# Designing a nanobody against a bacterial ABC transporter ATP-binding protein

The target is a bacterial ABC transporter ATP-binding protein: MEEVAISVAELSKSYDEGSSTLEVLSGIDLDIAQGSTVAIMGSSGSGKSSLLQLLAGLVLPTSGKVMFAGQDLAKMGDSELSMLRNQEVGFVYQFHHLLPEFTAAENVAMPAMIGGTSYKESLLLARTLLGQVDLEARSDHLPSQLSGGERQRVAIARALINSPRCIFADEPTGNLDSKNALIISDLLTAFSEKSGITVVVATHDPVVASQMSFCYEISERRLRLLAK

The starting nanobody, numbered sequentially rather than by an antibody scheme: QVKLQESGGGLVQPGESLTLSCAVSVRIKRFAQLGWYRQAPGKQREMVASITNVDLTEYLDSVKGRFTVSRDNTKNTVKLQMNSLKPEDTAIYYCNAIERLGGKQYDYWGQGTQVTVSS

All structures here are computed rather than measured, so read every effect on binding as a prediction.

## 1. N to L at position 53, V to W at position 54

Consider N to L at position 53 with V to W at position 54, which together tend to worsen predicted binding. In the starting design, our template, CDR2 rests N53 against the target's S163, while V54 contacts target L160 and hydrogen-bonds through its backbone to target Q132. The variant cannot be placed reliably, so its contacts are unknown. Lost polarity at 53 or excess bulk at 54 could be responsible, and neither change is kept.

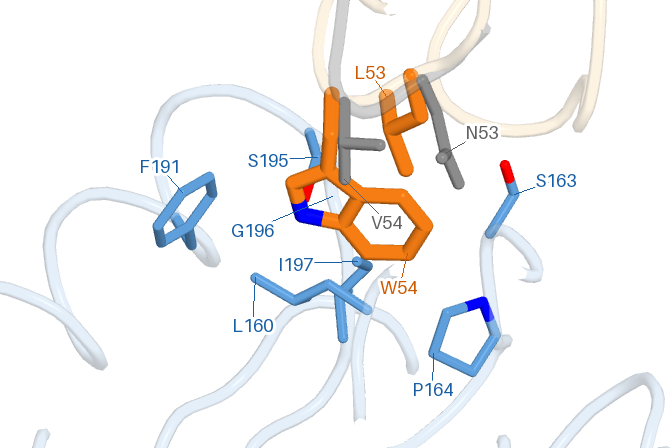
N to L at position 53 and V to W at position 54, overlaid on the template's pose, with old side chains gray, new ones orange and target residues, including L160, S163 and I197, blue. The close-ups each come from a single predicted structure, whose polar contacts are dashed; some don't hold up in repeat predictions, and the text doesn't count them.

## 2. G to I at position 102

Judged against the template, G to I at position 102 confers diminished predicted binding. This CDR3 glycine only grazes the target's Q71 and E88, and with isoleucine no convincing complex emerges. A branched side chain may lack room here, or may restrict a backbone shape that glycine allows. The glycine stays.

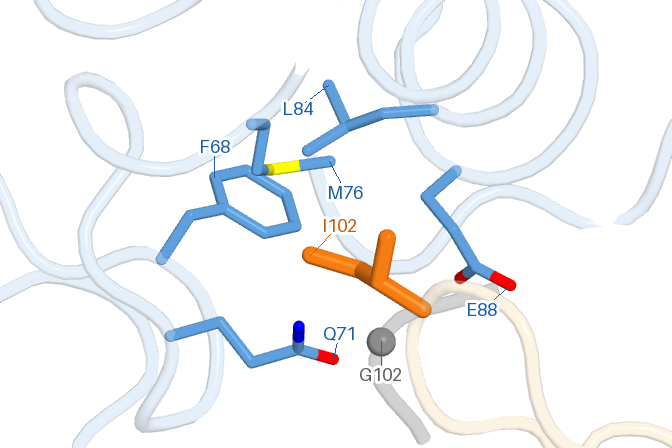
G to I at position 102, with target residues including Q71, L84 and E88.

## 3. N to D at position 53

The binder with N to D at position 53 is predicted to underperform the template by a wide margin. Asparagine lies against target S163, whereas the aspartate variant has no dependable placement. The two side chains are nearly the same shape, so I suspect the site rejects the negative charge or needs the amide as a hydrogen-bond donor. N53 is retained.

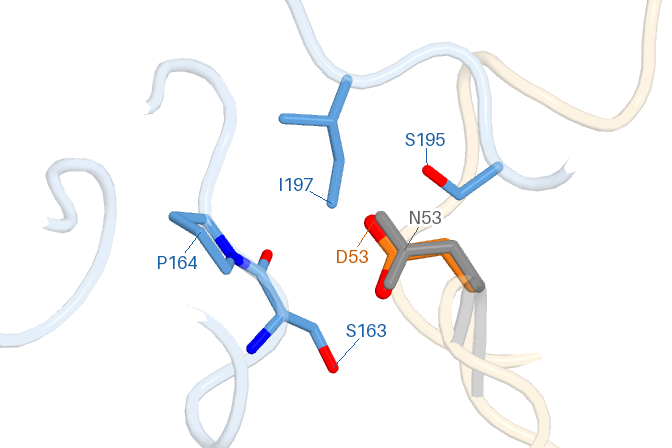
N to D at position 53, overlaid on the template's pose beside target S163, P164, S195 and I197.

## 4. L to P at position 101, G to A at position 102

Once L to P at position 101 and G to A at position 102 are introduced, the nanobody is expected to become a weaker binder. The original contacts are light: L101 brushes target E88 and R165, and G102 brushes target Q71 and E88. The variant's binding mode is unresolved, so contacts explain little. Both changes restrict the backbone and might distort CDR3, and both are dropped.

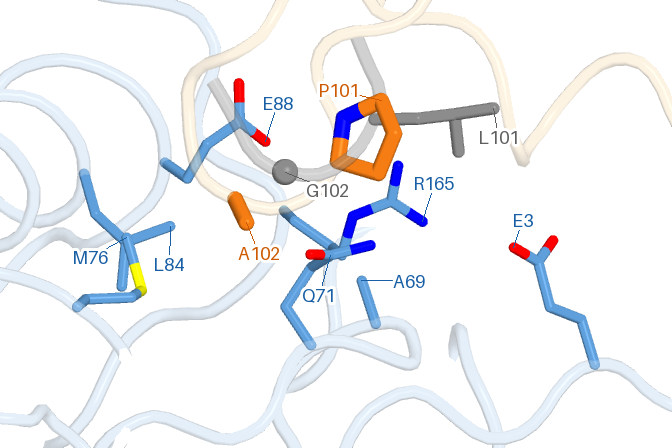
L to P at position 101 and G to A at position 102, near target Q71, E88 and R165.

## 5. V to I at position 54, D to I at position 55

The computed binding call for V to I at position 54 with D to I at position 55 is a loss. In the template, V54 meets target L160 and Q132, and D55 forms a salt bridge with target K194. There is no trustworthy model of the new contacts, but isoleucine cannot supply that charge pair. The extra bulk at 54 could also contribute. The template stands.

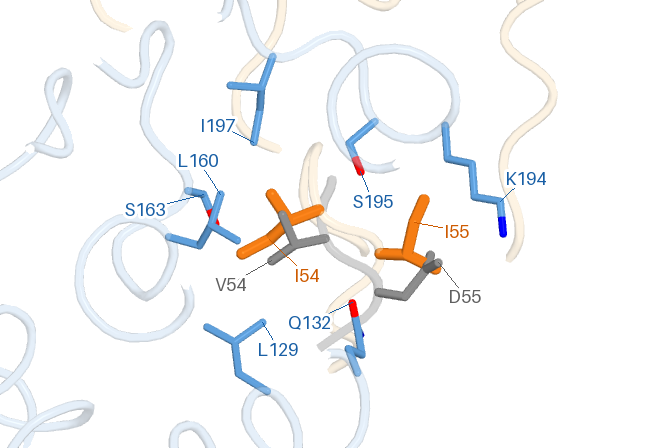
V to I at position 54 and D to I at position 55, with target residues including Q132, L160 and K194.

## 6. K to L at position 29

Consider K to L at position 29, which tends to improve predicted binding. The CDR1 lysine hydrogen-bonds to the backbone of target E193 and lies against G196. Leucine gives up that bond and settles against the target's S195 and G196, while binder R71 gains a hydrogen bond to the backbone of target K194. Nonpolar packing at this helix end, perhaps helped by the new bond, seems to outweigh what is lost. This variant becomes the template.

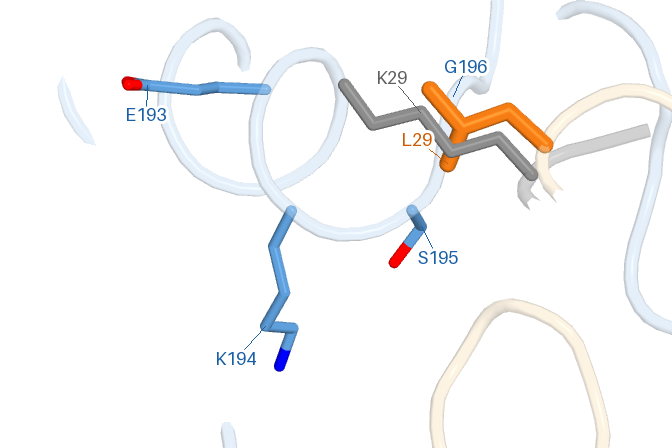
K to L at position 29, beside target E193, K194, S195 and G196.

## 7. L to V at position 56

Judged against the new template, L to V at position 56 makes essentially no difference to modelled binding. Leucine lies along a target helix, touching L125, T128 and L129. The shorter valine keeps L125 and T128 but no longer reaches L129, which suggests that this last contact is dispensable. With nothing gained, L56 stays.

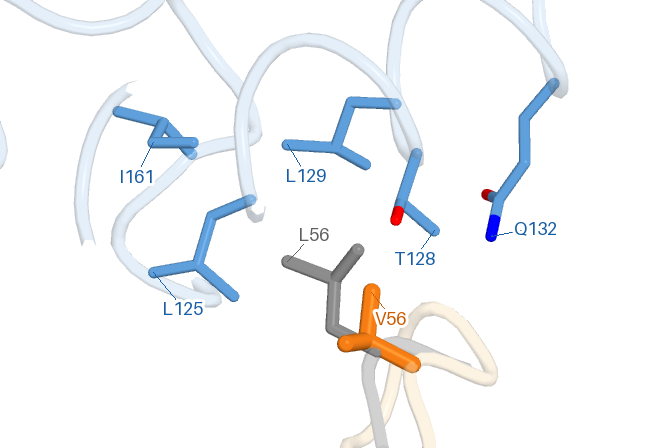
L to V at position 56, with target residues including L125, T128 and L129.

## 8. L to K at position 29, R to K at position 100

The binder with L to K at position 29 and R to K at position 100 roughly matches the template in predicted binding. K29 recovers its bond to the backbone of target E193 but stops touching S195, and binder N53 loses a backbone hydrogen bond to that same serine. In CDR3, K100 preserves the arginine's hydrogen bonds with target N162 and R165, adds one to Q87 and leans on E88. A gain at 100 may be cancelling the cost of reverting 29. The template is unchanged.

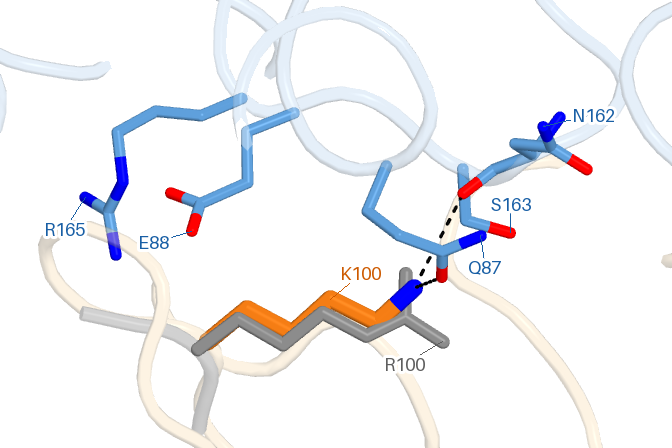
R to K at position 100, among target Q87, E88, N162, S163 and R165.

## 9. R to K at position 100

Once R to K at position 100 is introduced alone, the nanobody is predicted to become a tighter binder. Like arginine, lysine hydrogen-bonds to the backbone of target N162 and uses its own backbone to bond with target R165. It also hydrogen-bonds to the target's Q87 and nestles against Q87 and E88, while an unfavorable approach between binder E99 and target E3 disappears.

The slimmer side chain apparently fits better while keeping a positive charge beside an acidic residue. This also supports the idea that the previous variant's changes offset each other. K100 joins L29 in the template.

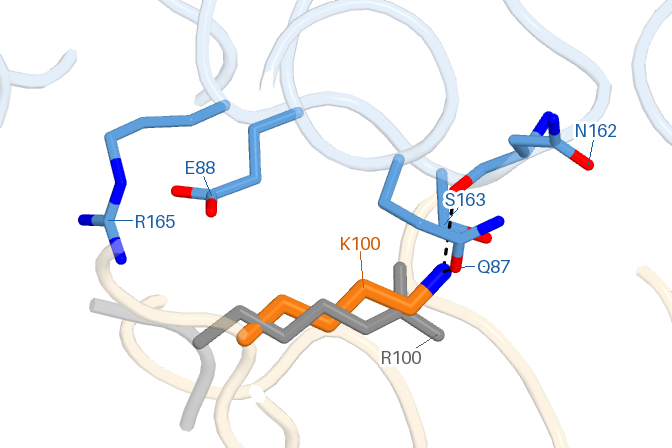
R to K at position 100, with target residues including Q87, E88 and R165.

## 10. L to Y at position 101, G to N at position 103

For L to Y at position 101 with G to N at position 103, the computed call is a large loss. In the current template, L101 touches target A69 and the backbone of G103 hydrogen-bonds to target E88. The variant finds no credible bound arrangement. Tyrosine may crowd the site, or replacing glycine may turn the backbone away from its partner, and I cannot separate the two. Neither is carried forward.

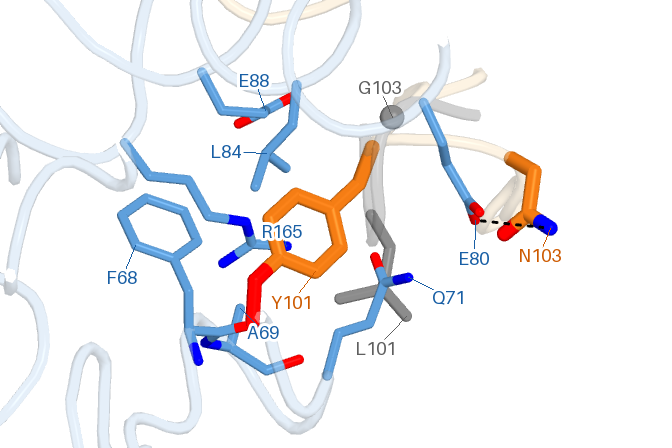
L to Y at position 101 and G to N at position 103, near target A69, L84 and E88.

## 11. T to A at position 52

Consider T to A at position 52, which sharply worsens predicted binding. T52 makes only glancing contact with target S163, yet the alanine variant cannot be positioned with any certainty. The contacts do not explain so large an effect. Threonine may support the shape of CDR2, and it remains in the template.

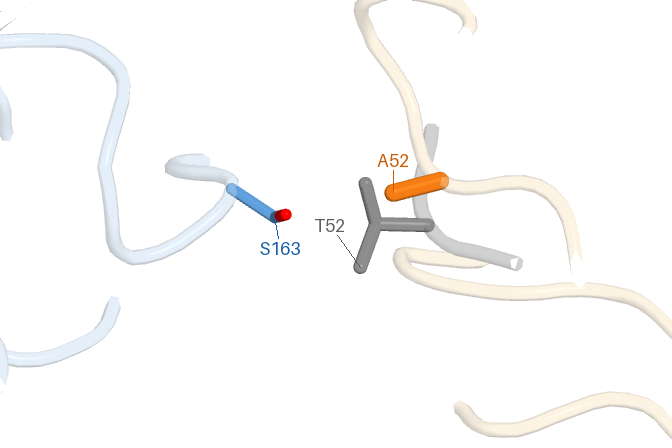
T to A at position 52, beside target S163.

## 12. R to L at position 27, D to L at position 55

Judged against the template, R to L at position 27 with D to L at position 55 confers greatly diminished predicted binding. R27 in CDR1 just skims target M1, whereas D55 pairs with target K194. Where the leucines would sit is uncertain. Losing the salt bridge is a plausible cause, consistent with variant 5, but both variants alter another position too. The pair is discarded.

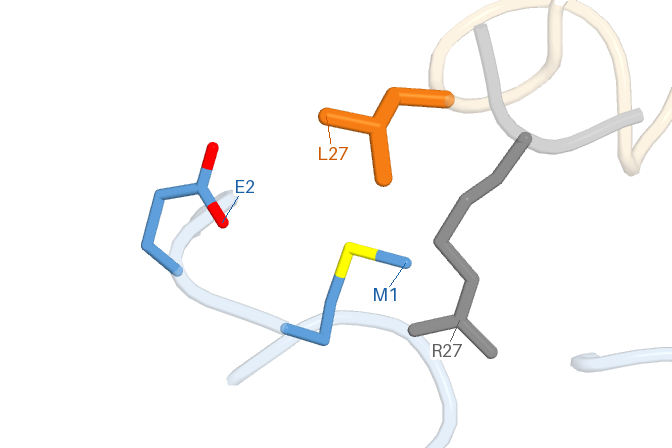
R to L at position 27, near target M1 and E2.

## 13. K to V at position 104

The binder with K to V at position 104 falls far short of the template in modelled binding. K104 in CDR3 scarcely reaches target E80, and the variant yields no reliable complex, so direct contacts offer little explanation. Lysine might provide longer-range attraction to that glutamate, or valine might reshape the loop. K104 is kept.

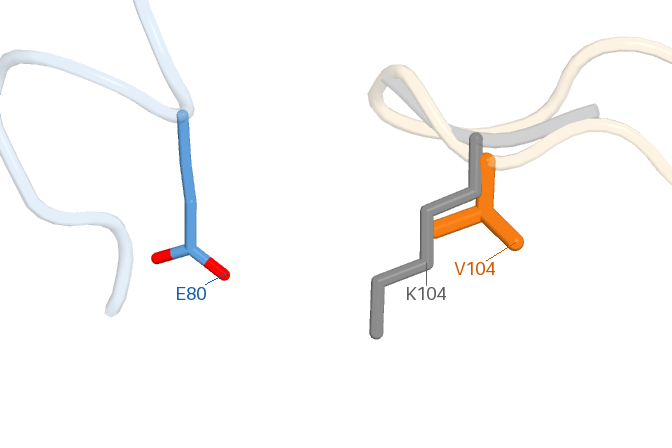
K to V at position 104, beside target E80.

## 14. L to Y at position 29, E to K at position 58

Once L to Y at position 29 and E to K at position 58 are introduced, the nanobody is predicted to become a much tighter binder. In this template L29 touches only target G196, and the longer tyrosine keeps that contact while reaching target Q34. In CDR2, E58 sits close to the target's E121, and lysine turns that repulsion into a salt bridge. Binder K100 loses its bond to the backbone of target N162, apparently an affordable cost.

Broader packing and charge complementarity both make chemical sense, but the changes arrive together, so neither can claim the credit alone. Both enter the template.

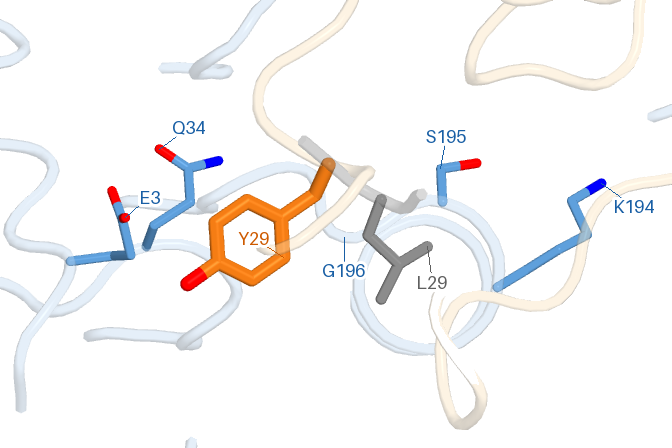
L to Y at position 29, with target residues including Q34, S195 and G196.

## 15. R to I at position 30, K to Y at position 100

The computed binding call for R to I at position 30 with K to Y at position 100 is a heavy loss. R30 in CDR1 lies at the fringe of target E3 and R165, while K100 engages target Q87, E88 and R165. No dependable structure shows what replaces these contacts. An aromatic ring may fit the lysine's site poorly, and both changes remove positive charge near target glutamates. The template stays as it is.

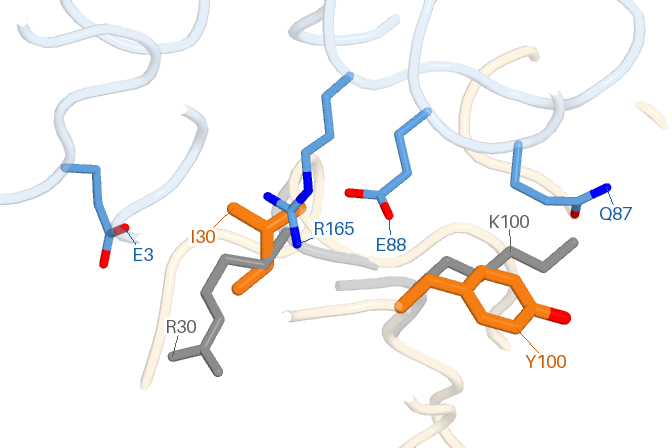
R to I at position 30 and K to Y at position 100, overlaid on the template's pose with target E3, Q87, E88 and R165.

## The final design and what the target favors

The best design is variant 14, which differs from the start by K to Y at position 29, E to K at position 58 and R to K at position 100. It is predicted to bind far better than the starting nanobody, and its interface is modelled with confidence.

Its sequence is: QVKLQESGGGLVQPGESLTLSCAVSVRIYRFAQLGWYRQAPGKQREMVASITNVDLTKYLDSVKGRFTVSRDNTKNTVKLQMNSLKPEDTAIYYCNAIEKLGGKQYDYWGQGTQVTVSS

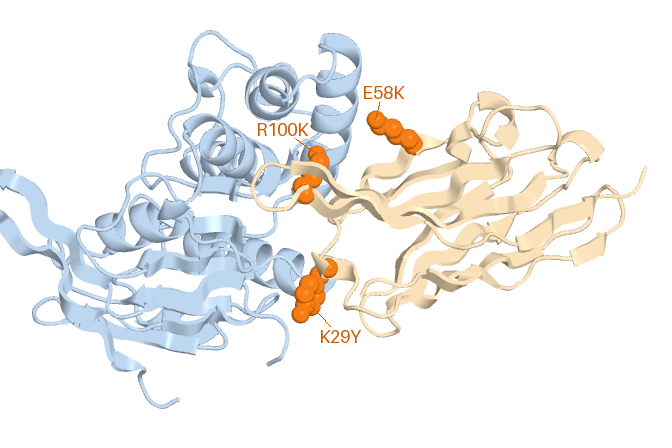
The whole final complex, with the target pale blue, the binder pale orange and the side chains that differ from the start as orange spheres.

In CDR1, the predictions favor an uncharged packing residue at 29, against target G196: leucine improves on lysine, and tyrosine does well in the company of K58. Nearby, framework N73 hydrogen-bonds to the backbone of target K194.

In CDR2, they favor a neutral amide at 53, where the final model has asparagine bonding to the backbone of target S163 and P164. Aliphatic residues cover the target's helices, with V54 against L129 and L160, and L56 against L125 and T128, where valine serves about equally well. A positive charge at 58 complements target E121.

In CDR3, they favor lysine over arginine at 100, beside target Q87 and E88. Binder E99 pairs with target R165, L101 rests on target A69, and the glycines at 102 and 103 offer their backbones to target E88.

The predictions argue against aspartate at 53, isoleucine at 102, alanine at 52 and valine at 104, even where the original contact looks slight. With less certainty, because the evidence comes from paired changes, they also discourage enlarging V54, making D55 hydrophobic, and putting proline or bulkier side chains into the binder's stretch from 100 to 103.